Student: What is the target, and where is its site?

Tutor: It is ribosome hibernation promoting factor from an Aerophobetes bacterium, possibly just one domain. The site spans beta strands, loops and nearby helices. All structures and binding outcomes here are computed, not measured.

Student: The target sequence is MMKIEVSGIHVPIQEEVDKHIRKKVEKLTKYLDRIVSAKVILKMQRETYITEINVLGNRTSIHGEGTSEDLHVSIDRAVDKVRRQVRKVKEKLKSHKHRARLAEERMSFKDESLPGARSEVIHITRQIAKPMNLDEATMQLDLSRDKFLVFVNAATEQVNVIYKMTSGGYGLIEPQL

The starting minibinder, our first parent sequence, is SEEEEKERLLLKSVLKFDEIFEYYFPEPFDEEVEELLDEYYDELEEAFDSSKDPEEFLRRAAELFVRAAKEARERLEQQ

A model of the two together, with the target as the first chain:
């Protein structure tokens, strides 16, 4: 059974709101077999409600955020965003699982879709919102556990990707003119 | 294993495309934007299937990220 935590920062969590959130988040189990937990945070900043939902599965972590001057609208937006992402992740995994299954029929492979050891949480940040230079991007990539970082290059105002190379050092992908 | 790392990168890449599109387009996405996003998902799957190792896949996925961001920005500038 999925563990659901609902908390508020400057937002009281009334029983009706708590039940509404839990019902919507529980429906996400239709799209992923192994959702371990979900954490929902309701915040209010100035005149705006922000609902954040983090869904942790066996091998995935999905973050969705909804913003509105209406609390219920902010919740519905966050849930819809997470639901879409969960559905698309499941569909893409099924496609590649089918290909891997065909290979398994000719060779013995371990089915990677089976529940196993705990997956690391994959943090999804909104790193595109603030431009940074290459030195900052490199530092952010080094501080993370990820192999790549997508960012807006402050010098060009274009989205770049910097990634760690197996040989050491970094690769940079820029848009072509 | 390398295949497990490739699959982990695939999951992260799908979510990154969502993040890129959410940065440029208001939600809920209209049908045209959803179709564009689906086209990038398909290209990502093709890159996954044809890449021999995780670094090759990551490099190809990164090229798709950059292209998607540029295309999204261009659509906003055209109104």
């Amino acid at each position: 059974m999925m563990k659901i935590e609902v908390s508020g920062i400057h937002v009281p969590i009334q029983e009706e709101v708590d039940k509404h959130i839990r019902k919507k988040v529980e429906k996400l189990t239709k799209y992923l077999d192994r959702i371990v937990s979900a954490k929902v945070i309701l915040k209010m900043q100035r005149e705006t409600y922000i609902t954040e939902i983090n869904v942790l599965g066996n091998r995935t972590s999905i973050h969705g955020e909804g913003t509105s001057e209406d609390l219920h609208v902010s919740i519905d937006r966050a849930v819809d965003k997470v639901r879409r992402q969960v559905r698309k992740v499941k569909e893409k995994l099924k496609s590649h699982k089918h290909r891997a299954r065909l290979a398994e029929e000719r060779m013995s492979f371990k089915d990677e879709s089976l529940p196993g050891a705990r997956s690391e949480v994959i943090h999804i940040t909104r790193q595109i919102a603030k431009p940074m230079n290459l030195d900052e991007a490199t530092m952010q990539l080094d501080l993370s556990r990820d192999k790549f970082l997508v960012f807006v290059n402050a010098a060009t105002e274009q989205v770049n990707v910097i990634y760690k190379m197996t040989s050491g050092g970094y690769g940079l992908i820029e848009p072509q003119l | 294993s390398e295949e497990e790392e490739k699959e982990r990168l695939l999951l992260k890449s799908v979510l990154k495309f969502d993040e890129i599109f959410e940065y440029y387009f208001p939600e809920p996405f209209d049908e045209e934007v959803e179709e564009l996003l689906d086209e990038y998902y398909d290209e990502l799957e093709e890159a996954f299937d044809s890449s021999k190792d995780p670094e090759e896949f990551l490099r190809r996925a990164a090229e798709l990220f950059v292209r998607a961001a540029k295309e999204a920005r261009e659509r906003l500038e055209q109104q």

Step one mutates the binder with L9I+L15S+K70E. Leu9 touches target Phe148, Leu15 meets target Gln85, Val89 and Ile124, and Lys70 hydrogen-bonds to the target's Gln176 backbone. Is this a gain-of-binding variant?

Tutor: No, it is predicted to lose binding, with no reliable pose. Losing hydrophobic bulk or lysine's hydrogen-bond donor could be responsible.

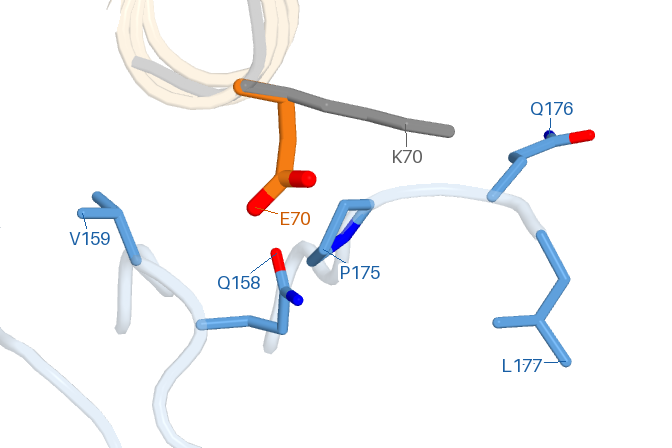
K70E overlaid on the parent pose near target Gln176, with the old side chain gray, the new orange and target residues blue. Here and below, any dashes link polar atoms that lie close in one sampled model; only those that persist from model to model count as bonds in the text.

Student: Would L15R+L37M+V66T strengthen binding? Besides Leu15, it replaces Leu37, which lacks steady contacts, and Val66, which rests on target Asn160, Ile173 and Pro175.

Tutor: No, predicted binding weakens, and placement is uncertain. Polar groups may suit those largely hydrophobic patches poorly.

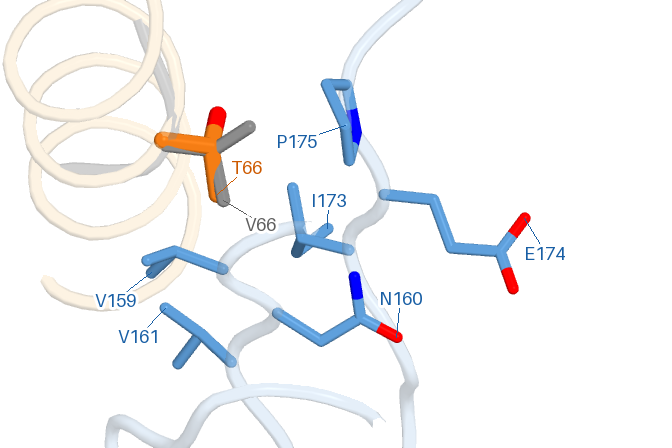
V66T overlaid on the parent pose near target Asn160, Ile173 and Pro175.

Student: What does E4Y+F29L+V66I do? Alongside Val66, it changes Glu4, without steady contacts, and loop residue Phe29, against target Arg84.

Tutor: It loosens the predicted interaction, leaving no dependable pose. Isoleucine stays hydrophobic, so size may matter at 66, though either companion could be responsible.

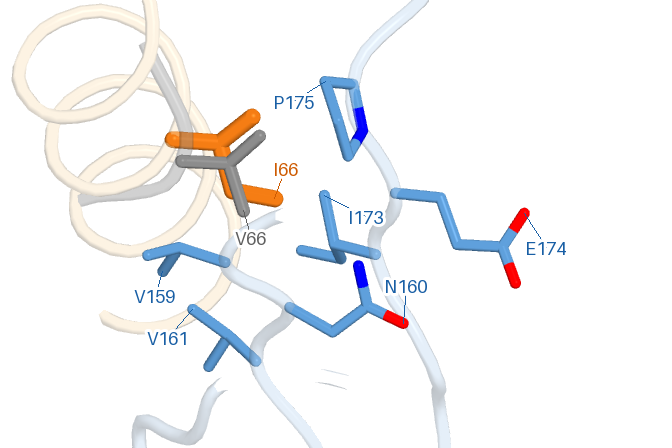
V66I near target Ile173 and Pro175.

Student: Does E22S+A62I outperform the parent sequence? Glu22 touches target Lys81 and salt-bridges target Arg84; Ala62 sits against target Val161 and Ile173.

Tutor: No, it is predicted to underperform badly, without a credible pose. Serine forfeits the charge pair, and isoleucine probably crowds a tight space.

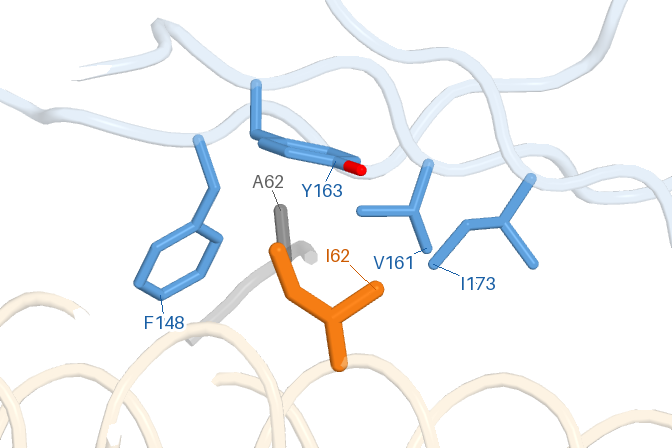
A62I near target Val161 and Ile173.

Student: Is K12H+K52G neutral? Lys12 touches target Ile122 and Phe148 and salt-bridges target Asp146; loop residue Lys52 has no steady partner.

Tutor: No, it is predicted to be beneficial and becomes the parent sequence. The pose shifts, His12 lies against target Asp146 and Phe148, and binder Leu9 gains target Lys147. The ring may fit better, or Gly52, still without contacts, may ease the loop's turn.

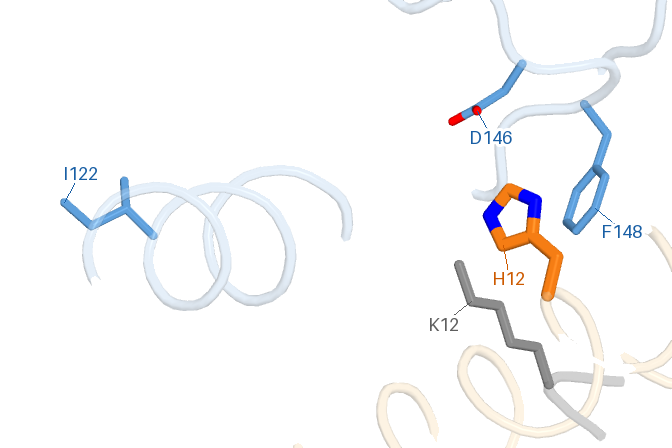
K12H near target Ile122, Asp146 and Phe148.

Student: Is L9F+K16T+Y24I the better binder? Leu9 contacts target Lys147 and Phe148, Lys16 target Phe148 and Val150, and Tyr24 grazes target Val159.

Tutor: No, it is predicted worse, in a different pose. Phe9 meets target Phe109 and Phe148, Thr16 keeps only Val150, and Ile24 still grazes Val159. The bulky ring may force the rearrangement.

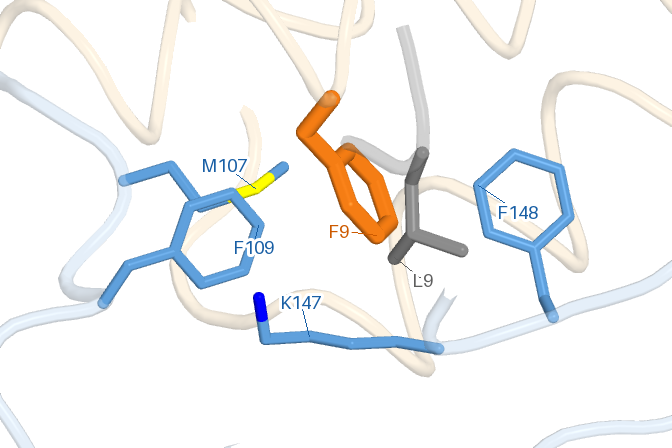
L9F near target Phe109, Lys147 and Phe148, with the old binder overlaid on the new pose.

Student: Does F29V+D42E+V66S gain binding? Phe29 and Asp42 currently lack steady contacts; Val66 retains target Asn160, Ile173 and Pro175.

Tutor: No, the predicted loss is large, with no trustworthy pose. Every Val66 replacement has fared poorly, suggesting valine's shape fits, although none came alone.

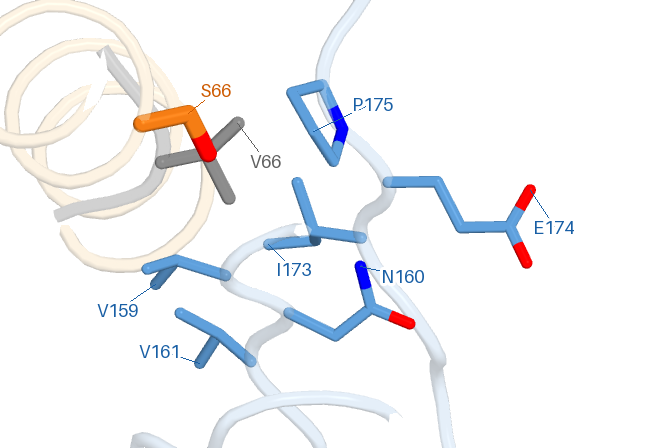
V66S near target Asn160, Ile173 and Pro175.

Student: Would L15E+E19N strengthen binding? Leu15 now has no steady partner, and Glu19 brushes target Ile124, Thr125, Gln127 and Ile128.

Tutor: No, predicted binding weakens sharply, and no pose is convincing. Such sparse contacts don't explain it; asparagine might destabilize the first helix.

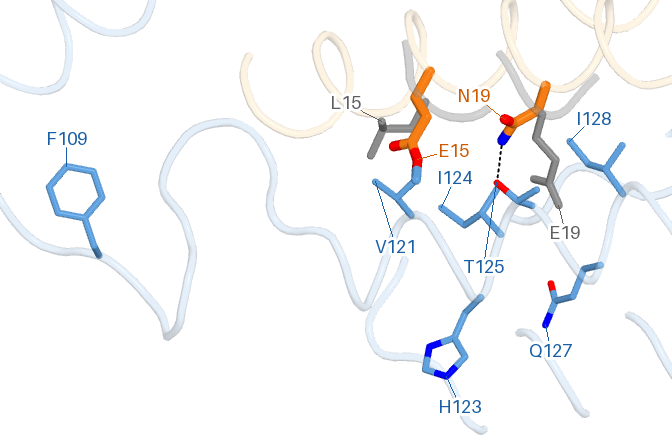
L15E+E19N near target Ile124, Thr125, Gln127 and Ile128.

Student: What does S13A+E63R+A69G do? Ser13 grazes target Phe148, Glu63 grazes target Ile173, and Ala69 rests on target Val159.

Tutor: It tightens the predicted interaction, giving a new parent sequence. Ala13 still grazes Phe148, Arg63 packs against Ile173, and Gly69 only brushes Val159. As the pose shifts, binder Ile20 gains target Val159, Tyr23 gains target Val152, and Asp18 salt-bridges target Lys88. Glycine may make room, but credit can't be separated.

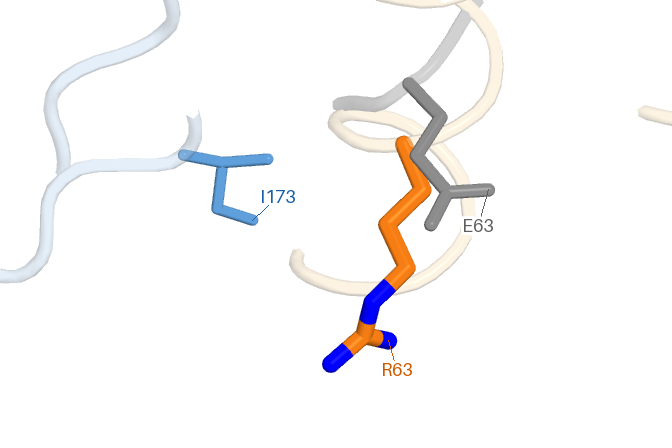
E63R beside target Ile173.

Student: Does R8M+E55A outperform that parent? Arg8 salt-bridges target Glu105, and Glu55 hydrogen-bonds to target Thr166, including its backbone.

Tutor: No, it is predicted to underperform. Neither replacement holds a steady contact, and binder Arg59 loses target Tyr163 and Ile173. Nonpolar side chains cannot supply those polar links, which probably explains it.

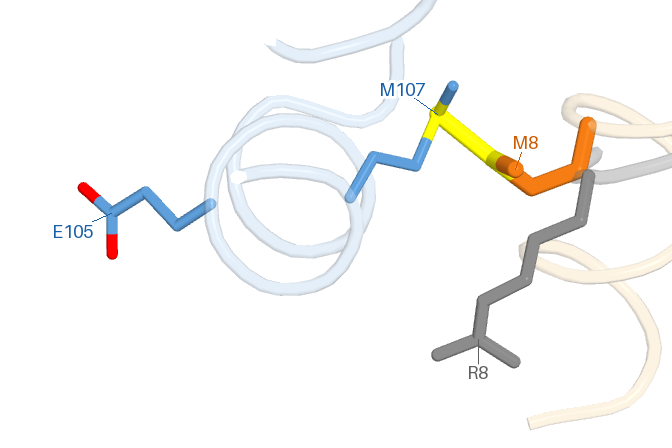
R8M near target Glu105 and Met107.

Student: Is D42N+S50T+F65L neutral? Asp42 and Ser50 lack steady contacts; Phe65 covers target Phe148, Val150 and Val161.

Tutor: Yes, it is predicted neutral, so the parent stays. Asn42 grazes target Lys94, Thr50 has no partner, and Leu65 keeps Phe148 and Val161. Leucine apparently supplies enough hydrophobic surface.

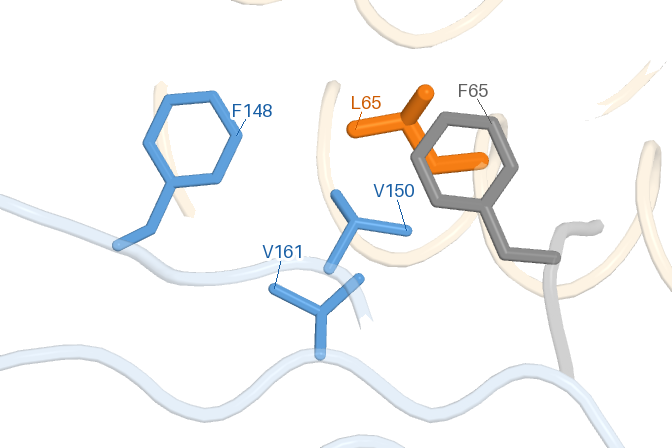
F65L near target Phe148, Val150 and Val161.

Student: Is D53R+E55D the better binder? Loop residue Asp53 has no steady partner, while Glu55 holds target Thr166.

Tutor: No, it is predicted worse. Neither new residue makes steady contact. Aspartate keeps the charge but, like alanine, loses Thr166, suggesting that reach matters.

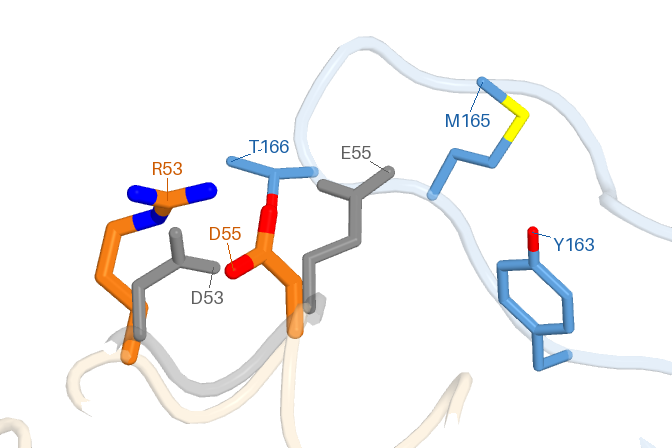
D53R+E55D near target Met165 and Thr166.

Student: Does L58M+A62G gain binding? Leu58 touches target Lys147, Phe148 and Tyr163; Ala62 touches target Val161 and Ile173.

Tutor: No, it loses predicted binding. Met58 drops Lys147, Gly62 only skims its partners, and binder Arg59 and Arg63 lose target Ile173. With isoleucine also faring poorly, alanine seems the fitting size, though neither replacement came alone.

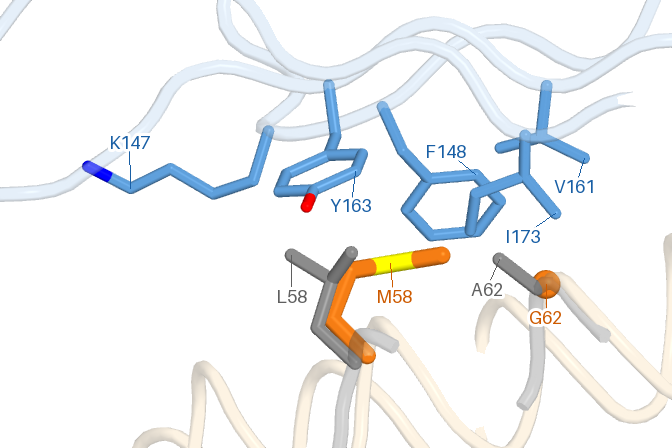
L58M+A62G near target Lys147, Phe148, Val161, Tyr163 and Ile173.

Student: Would E3D+I20K strengthen binding? Glu3 grazes target Arg101, and Ile20 rests on target Val150 and Val159.

Tutor: No, predicted binding falls steeply, without a reliable pose. Burying lysine's charge against those valines is the likelier cause.

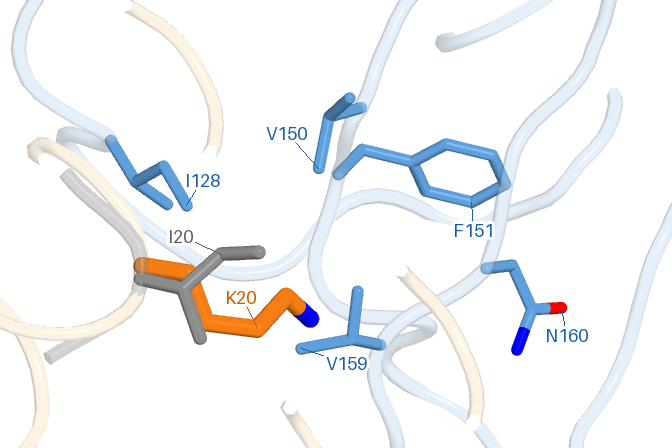
I20K overlaid on the parent pose near target Val150 and Val159.

Student: What does L9I+S50T do? Leu9 contacts target Lys147 and Phe148; Ser50 has no steady partner.

Tutor: Nothing notable; the predicted interaction holds, and the parent stays. Ile9 only grazes Phe148 and Thr50 remains free, but binder His12 gains a hydrogen bond to target Asp146, perhaps compensating. Step one's loss may therefore reflect its other mutations.

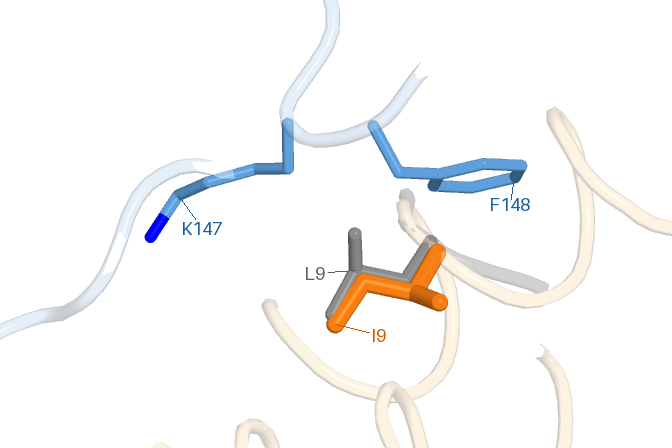
L9I near target Lys147 and Phe148.

Student: Does L11E+K16S outperform the parent sequence? Leu11 touches target Ile122, and Lys16 target Phe148 and Val150.

Tutor: Yes, it is predicted to outperform it and is kept. Glu11 has no steady contact and Ser16 only skims its partners, but the pose shifts and binder Glu19 settles against target Ile128. Trimming side chains may permit better seating, though threonine at 16 accompanied a loss, so the cause is uncertain.

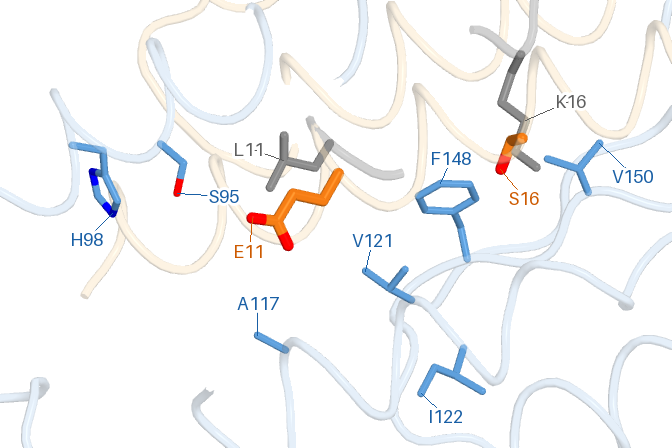
L11E+K16S near target Ile122, Phe148 and Val150.

Student: Which design is best overall?

Tutor: That one, carrying L11E+K12H+S13A+K16S+K52G+E63R+A69G. It is predicted to bind far better than the start, with a confidently modelled interface.

Its sequence is SEEEEKERLLEHAVLSFDEIFEYYFPEPFDEEVEELLDEYYDELEEAFDSSGDPEEFLRRAARLFVRAGKEARERLEQQ

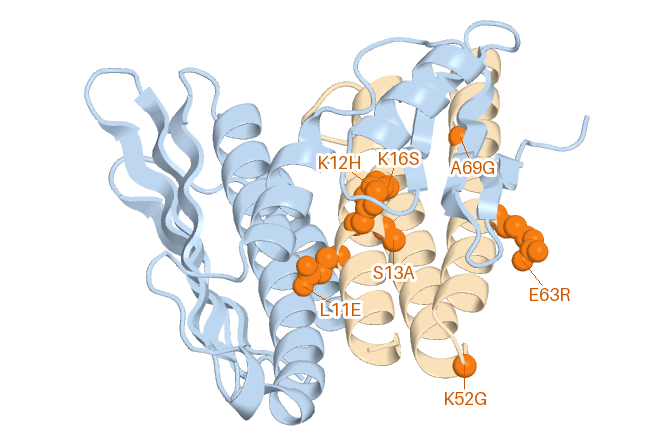
The final complex, target pale blue and binder pale orange, with side chains differing from the start as orange spheres.

Student: What does this target want from a binder?

Tutor: The predictions favor hydrophobic coverage of its strands by the binder's first and third helices. Leu9, His12, Leu58 and Phe65 surround target Phe148; Ile20, Tyr23 and Tyr24 cover target Val150, Val152 and Val159; and Ala62 and Val66 fit against target Ile173. Isoleucine at 9 and leucine at 65 appear tolerable.

Around that core, they favor long polar side chains: Glu55 reaching target Thr166, Glu22 pairing with target Arg84, and Glu19, Lys70 and Arg73 hydrogen-bonding to target backbone. Since mutations came in groups, the cautions are inferences: avoid charge at 20, a shorter residue at 55, resizing 62, replacing Val66, a bulky ring at 9, and polar residues at 15.